# Shaping a minibinder against Coenzyme PQQ synthesis D

A phenylalanine on a β-strand marks the binding site on Coenzyme PQQ synthesis D, a protein from Myxococcota. Around it lie small and aliphatic side chains, an arginine and a loop aspartate. The design set against this surface was an 89-residue helical minibinder. All structures and effects on binding described here were computed, and none was measured.

Target sequence (possibly one domain of the protein): MSEPSEHATRYRRHPQTAGRIIDGQAFVVTADDNRLHTLNRSATRIWELASAGCTADDAAQMLTEHYAVEFEIARSDAEQCLADLATRRILVRD

Starting binder sequence: NEEEEEERMIRILELKIKLTIFTLKVLKQRLERTRRKRRRLEKEGEGEEKERRLERREKDLQPMIRMLEDELEQLKRELRRRRRRRRRA

In silico complex, binder last:
């Protein structure tokens, strides 16, 4: 029996994007809508993590390691960031 | 197939070029802003730690910009080369 996938939703970089990190920020182009994006520093770290795929828990753990933030807050922020990047087609859900 | 792969590579190059142009625009704007701040601090007298940080920022930005300008030219050359190959019947 397959387990519910929503608890372990994994995000990866959208295959129709190109990006690089310069000066501490990710610069990303999304081919589908031909848009250019700059990500803030925390979103950039999440985007880096998503290169190998990550869940909201993975991203939250990373945030607590780099910032003075409680895990519960980091988890909410990470989930919101991941969902936003997916809506903007910078990431995709597996 | 080989034709589909070539089209994919061309699209990737077009994206990389657009990305590189955008990144250069942002970095050049940052460099100009940094230079304006440094000139302002110099006129107002000795800067503090801010002057050293602005100097370091300028020294970091310049080689990044130069590197991306070189990369942009290489990407444009590769794109033109692939587009010439694609025009074959």
């Amino acid at each position: 029996m397959s387990e519910p996938s929503e608890h372990a939703t994994r995000y990866r970089r959208h295959p129709q994007t190109a990006g690089r990190i310069i000066d501490g920020q990710a610069f990303v182009v999304t081919a589908d809508d031909n848009r250019l994006h700059t990500l803030n520093r925390s979103a950039t770290r999440i985007w880096e993590l998503a290169s190998a795929g990550c869940t909201a828990d993975d991203a939250a753990q990373m945030l607590t390691e780099h910032y003075a933030v409680e895990f519960e807050i980091a988890r909410s922020d990470a989930e919101q960031c991941l969902a936003d990047l997916a809506t903007r087609r910078i990431l995709v859900r597996d | 197939n080989e034709e589909e792969e070539e089209e994919r590579m061309i699209r990737i190059l077009e994206l990389k070029i657009k990305l590189t142009i955008f990144t250069l625009k942002v970095l050049k704007q940052r460099l100009e802003r940094t230079r304006r701040k440094r000139r302002r601090l110099e006129k107002e007298g000795e800067g503090e730690e801010k002057e050293r940080r602005l100097e370091r920022r300028e020294k970091d930005l310049q080689p990044m910009i130069r590197m991306l300008e070189d990369e942009l030219e290489q990407l444009k050359r590769e794109l033109r080369r692939r587009r010439r190959r694609r025009r074959r019947a």

In the starting model, the binder's first helix lay across the target's strands, with binder residues L19, F22, T23 and V26 gathered around target F27. The second helix reached target R20 and D23. Each round altered the best design so far, called the reference.

## Round 1: F22->I

Swapping in F22->I gave a binder predicted to be much weaker. In the first helix, F22 had rested against target F27, L36, H37 and T38. The variant could not be placed on the target with confidence, so its contacts were unknown. Isoleucine is smaller and branches next to the backbone, and it probably could not cover the surface that the flat ring spanned.

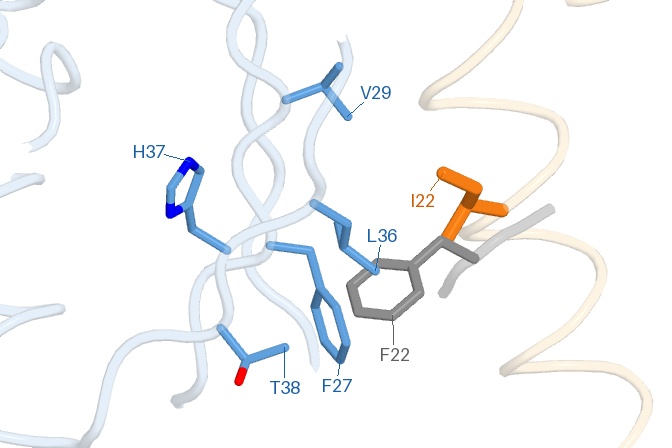
F22->I near target F27, V29, L36, H37 and T38, with the old side chain gray, the new one orange and target residues blue. In every panel, a dashed line is a polar contact in that particular model; the text counts only contacts that most of the models share.

## Round 2: R30->K

The R30->K variant showed a large loss of predicted affinity. Farther along the first helix, R30 had formed a salt bridge with target D23 and a hydrogen bond to target Q25, whereas the lysine variant had no reliable binding pose. Lysine keeps the positive charge, so charge alone was apparently insufficient. Arginine's longer reach and broad guanidinium group may have let it engage both partners at once.

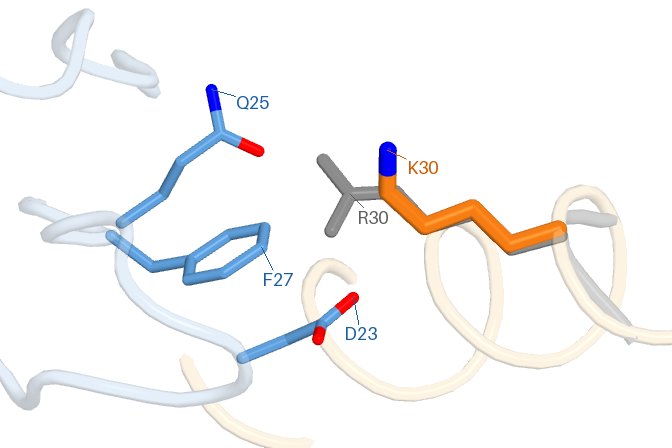
R30->K, laid onto the earlier design's pose, with target D23, Q25 and F27.

## Round 3: V26->I

Once V26->I was in the sequence, predicted affinity was far lower. Binder V26 had sat against the ring of target F27, and the variant's placement was uncertain. Isoleucine adds only a methylene group, which suggested that there was little spare room beside the ring.

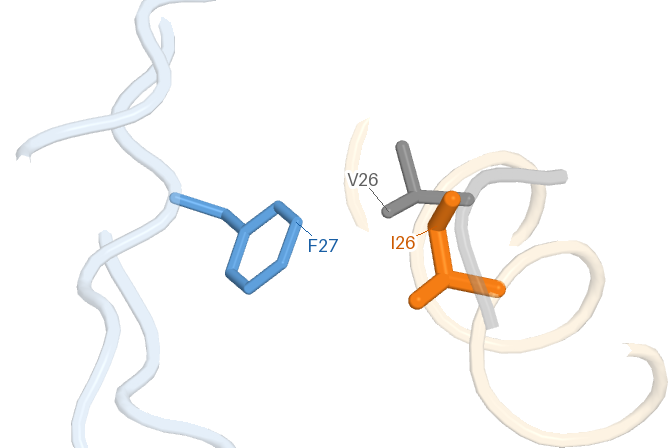
V26->I beside target F27.

## Round 4: T23->V and V26->I

For T23->V with V26->I, the computed binding verdict was strongly unfavorable. Binder T23 had touched target I22 and F27, one helical turn from V26, and no dependable pose emerged for the variant. Replacing threonine's hydroxyl with a methyl group might suit such nonpolar neighbors. However, V26->I had been very damaging alone, so the round showed only that valine at 23 did not rescue it.

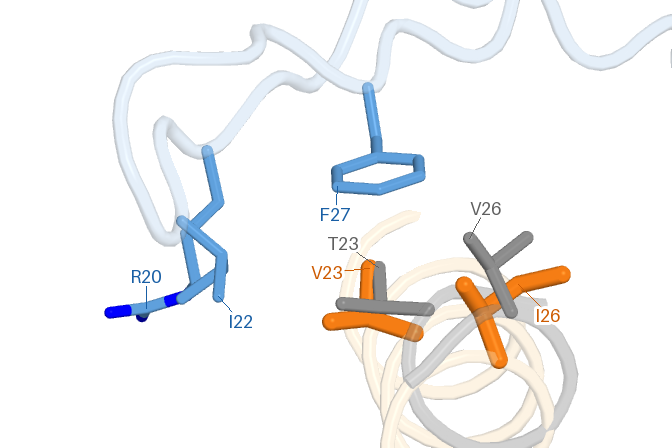
T23->V and V26->I with target R20, I22 and F27.

## Round 5: L15->V and L19->Y

Judged against the reference, the variant with L15->V and L19->Y had a far looser predicted hold. Binder L15 had met target A31, while L19 had nestled among target A18, G19, R20, F27 and V28. The model could not settle on a complex. Alanine and glycine let a helix approach closely, and tyrosine may have been too bulky there. The shorter valine may also have fallen short of A31, but the effects could not be separated.

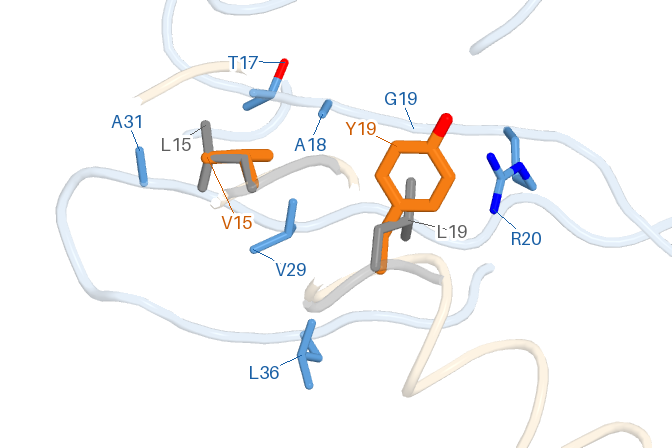
L15->V and L19->Y, laid onto the earlier design's pose, with target T17, A18, G19, R20, V29, A31 and L36.

## Round 6: K18->L

Swapping in K18->L gave a binder predicted to be stronger. In the first helix, K18 had hydrogen-bonded to target N34 and leaned on N34 and L36. Leucine gave up that bond and the L36 contact, stayed against N34 and reached target V29. A nonpolar side chain plausibly suited this partly hydrophobic patch better, since it avoided the cost of shielding a charge from water.

Elsewhere, binder L19 lost touch with target V28, binder F22 left target F27, and binder T20 lost its hydrogen bond to target R20. The improvement came despite these losses, and K18->L was carried forward.

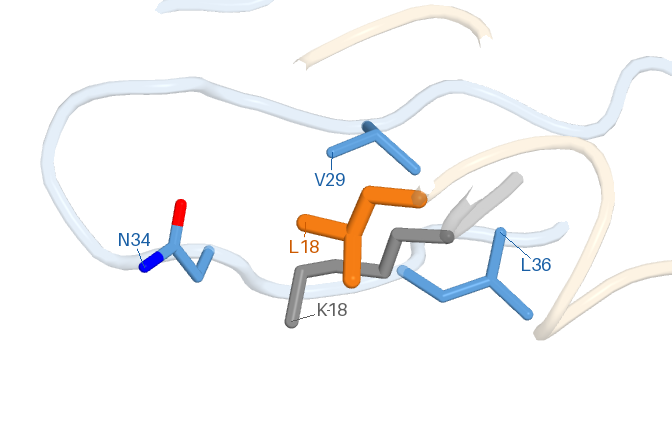
K18->L with target V29, N34 and L36.

## Round 7: R57->W and L68->A

The variant combining R57->W and L68->A suffered a large loss of predicted affinity. Both positions lay in the second helix, where R57 had paired with target D23 and L68 had lain against target R20. No trustworthy pose was found. Tryptophan cannot form a salt bridge, and alanine offers little surface to an arginine's aliphatic stem, so either substitution could have been responsible.

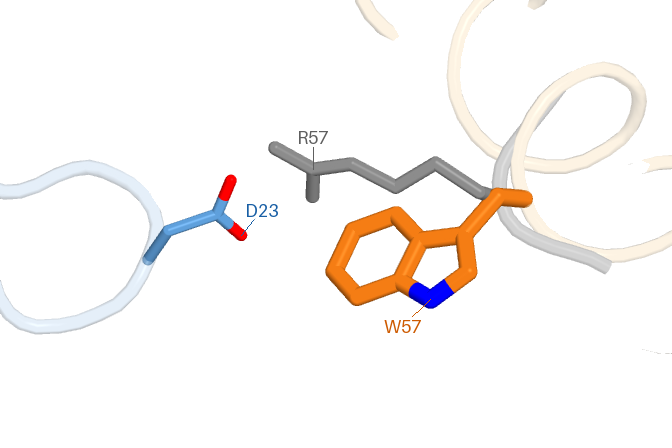
R57->W, laid onto the earlier design's pose, beside target D23.

## Round 8: F22->L and V26->P

With F22->L and V26->P in the sequence, predicted affinity was much lower. In the reference, binder F22 contacted target L36 and binder V26 contacted target F27, but the variant had no well-defined placement. Proline lacks the backbone amide hydrogen that a helix needs and may have distorted the main binding helix. The cost of leucine at 22 therefore could not be judged separately.

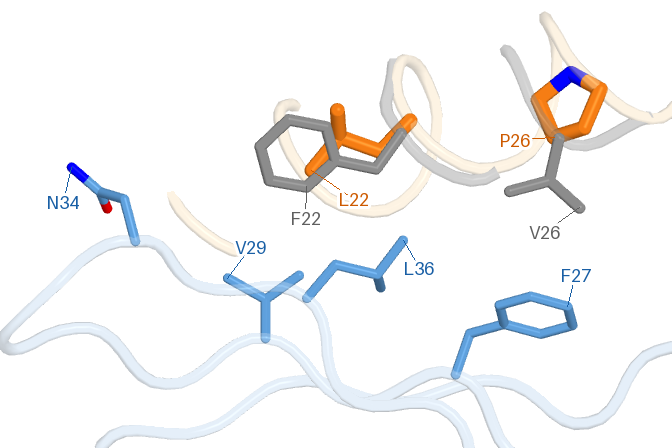
F22->L and V26->P with target F27, V29, N34 and L36.

## Round 9: L15->M and T23->E

For L15->M with T23->E, the computed verdict on binding was strongly unfavorable. Binder L15 had lain against target T17 and A31, and binder T23 against target I22. The variant's position on the target was unresolved. Glutamate would bring a charge to a nonpolar surface, a plausible penalty, although the more flexible methionine may also have fitted poorly.

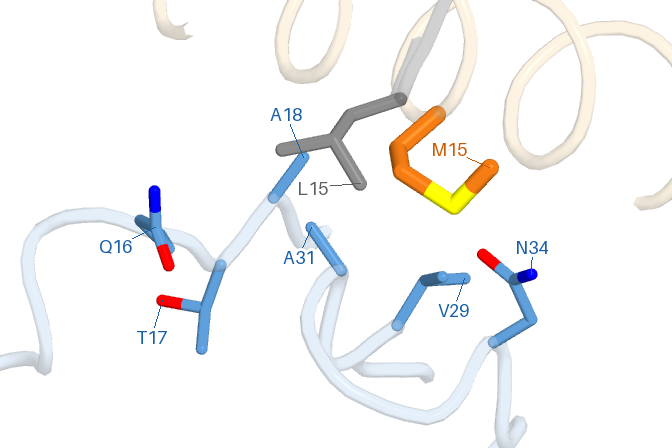
L15->M with target Q16, T17, A18, V29, A31 and N34.

## Round 10: R11->K and I12->L

Compared with the reference, the variant with R11->K and I12->L had a far firmer predicted hold. Neither position, both early in the first helix, made a persistent target contact before or after. Binder L19 did regain its contact with target V28. Leucine favors helices more than isoleucine does and might have steadied this segment, but the contacts did not explain so large a gain, and neither substitution was tested alone. Both were carried forward.

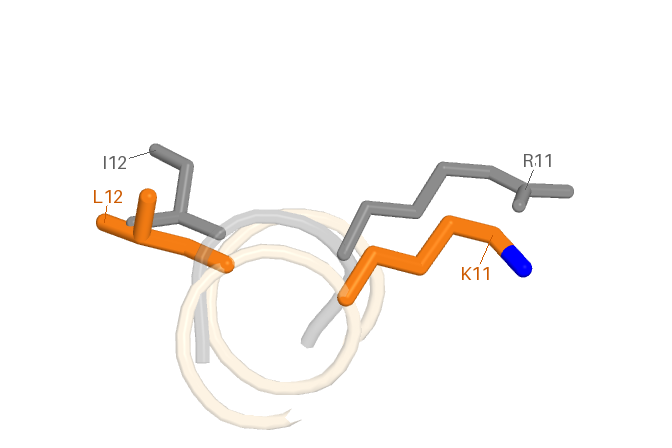
R11->K and I12->L, with no target residue close enough to be drawn.

## Round 11: R33->E and G47->S

Swapping in R33->E and G47->S produced a binder expected to be stronger. Binder position 33 lay in the first helix and position 47 in a loop, and neither the old nor the new residues touched the target consistently. Glutamate may have eased repulsion in an arginine-rich stretch, or serine may have restrained the loop, but the contacts offered no explanation. The pair joined the reference.

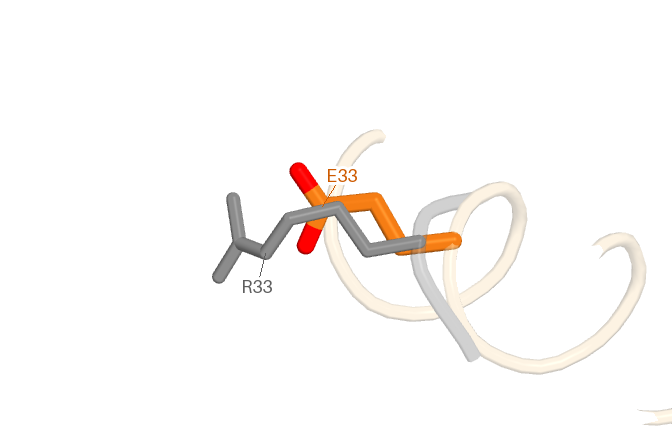
R33->E, with no target residue near enough to be drawn.

## Round 12: F22->I and L68->R

The variant bearing F22->I and L68->R showed a steep fall in predicted affinity. Binder F22 had rested on target L36, and binder L68 on target R20 and I22. The variant yielded no credible pose. Arginine at 68 would set a positive charge beside target R20, but F22->I had already been very costly alone in the starting design and might have accounted for the result.

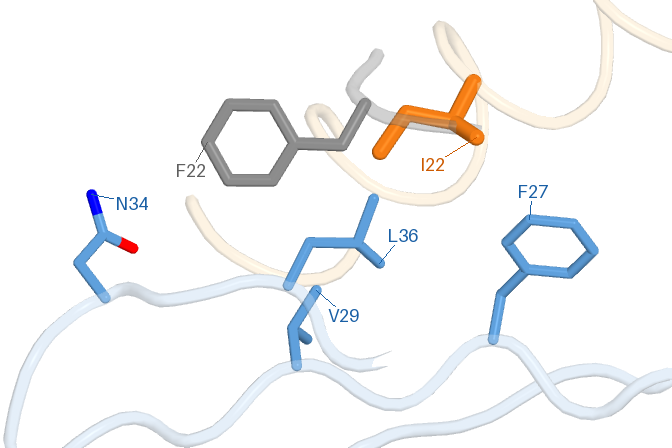
F22->I with target F27, V29, N34 and L36.

## Round 13: F22->M and L27->Y

Once F22->M and L27->Y were present, predicted affinity was far lower. Binder F22 had covered target L36, and binder L27 had fitted against target I22 and D23. The complex could not be modelled with confidence. Methionine lacks the rigid aromatic face, and tyrosine may have crowded the target's loop. Neither was isolated, though the result agreed with a preference for phenylalanine at 22.

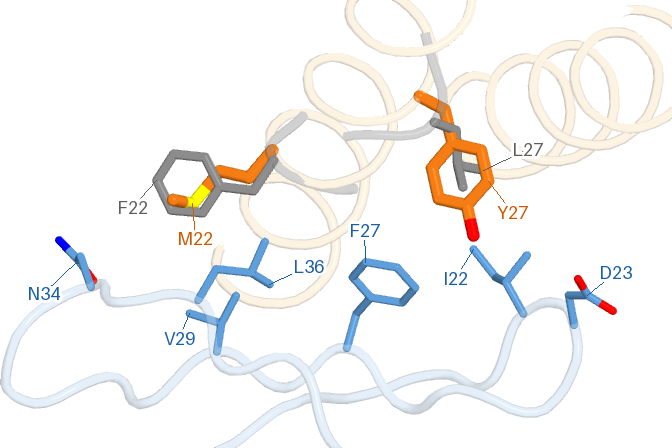
F22->M and L27->Y with target I22, D23, F27, V29, N34 and L36.

## Round 14: R30->K

For R30->K in the updated reference, the computed binding verdict was again strongly unfavorable. Binder R30 had kept its salt bridge to target D23 and its hydrogen bond to target Q25, and lysine again left the pose in doubt. The same result in two backgrounds strengthened the inference that arginine's geometry mattered.

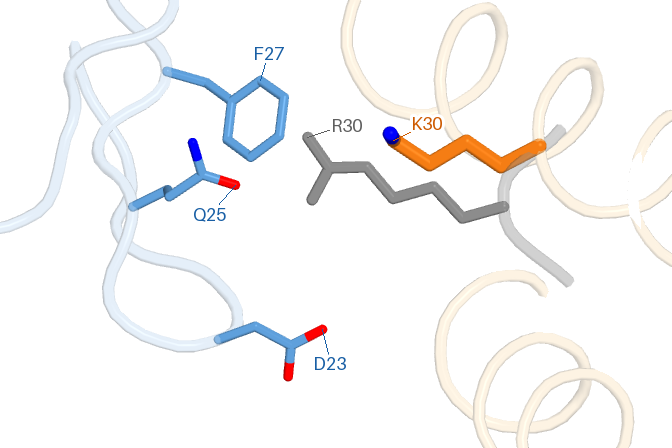
R30->K with target D23, Q25 and F27.

## Round 15: L18->Q and R57->L

Against the reference, the predicted hold of the variant with L18->Q and R57->L was far looser. Binder L18 had contacted target V29 and N34, and binder R57 had formed a salt bridge to target D23. No reliable arrangement was obtained. Glutamine returned a polar group to the patch where leucine had helped, while leucine at 57 removed a charge partner. Either or both could have contributed.

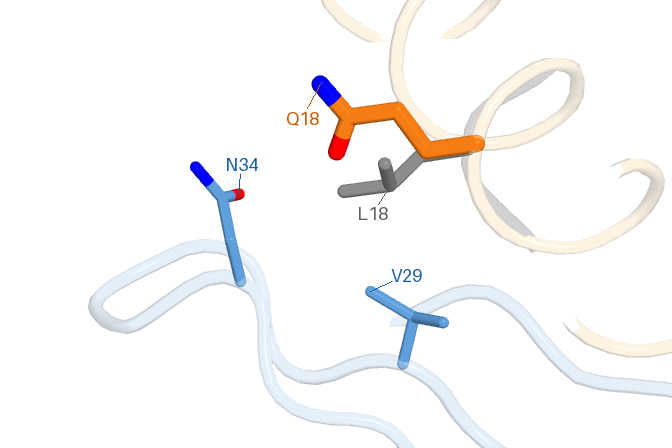
L18->Q, laid onto the earlier design's pose, with target V29 and N34.

## Round 16: L15->I and T23->L

Swapping in L15->I and T23->L left a binder predicted to be weaker. Binder I15 met the same target residues as L15 had: T17, A18, V29 and A31. Binder T23 had touched only target F27 in the reference, whereas L23 also reached target R20 and I22. Binder R8 gained a contact with target Q16, and binder K11 touched target A31 and hydrogen-bonded to target N34.

In exchange, binder L19 lost target V28, binder V26 lost target F27, and binder L27 lost target D23. The reshaped side chains may have shifted the helix, trading central packing for contacts near its start. The variant was not kept.

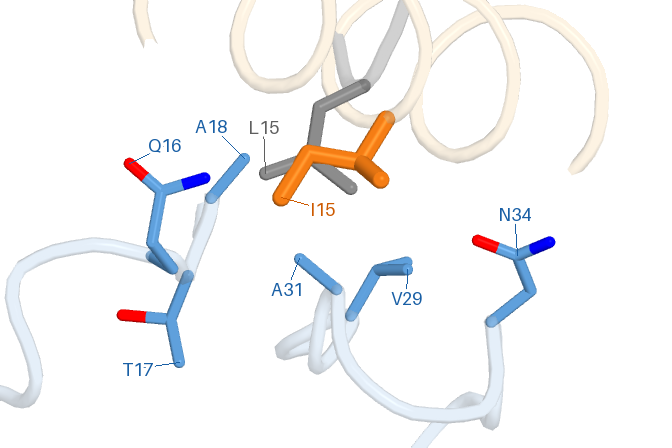
L15->I with target Q16, T17, A18, V29, A31 and N34.

## The best design

The best design came from round 11 and carried R11->K, I12->L, K18->L, R33->E and G47->S. Its interface was modelled with confidence, and its predicted binding was far better than that of the starting design.

Best binder sequence: NEEEEEERMIKLLELKILLTIFTLKVLKQRLEETRRKRRRLEKEGESEEKERRLERREKDLQPMIRMLEDELEQLKRELRRRRRRRRRA

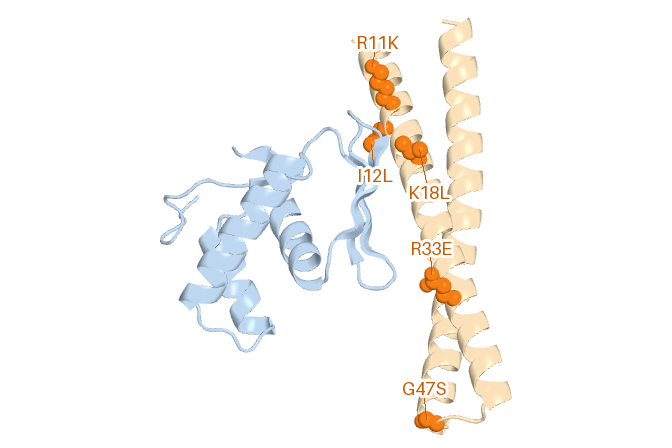
The whole final complex, with the target pale blue, the binder pale orange and side chains that differ from the start shown as orange spheres.

## What this target wants from a binder

The predictions favored a largely nonpolar helical face across the target's strands. Binder L15 and L19 covered the region from target T17 to R20 along with V29, while T23 and V26 flanked target F27. Single substitutions gave the clearest preferences: leucine over lysine at binder position 18, beside target V29 and N34; phenylalanine over isoleucine at 22, against target L36; and valine over isoleucine at 26.

At the polar edge, the predictions favored arginine over lysine at binder position 30, facing target D23 and Q25. Binder R57 also paired with target D23, and binder E71 with target R20, while binder L27, M64 and L68 enclosed target I22. Their support was less direct, since R57, L27 and L68 were changed only in pairs and M64 and E71 were never varied.

The computed results argued against extra bulk near target F27 and, more tentatively, against charge on the nonpolar face, proline in the binding helix and loss of partners for target D23. Even conservative interface substitutions could be costly, whereas some changes outside the contact surface improved predicted binding.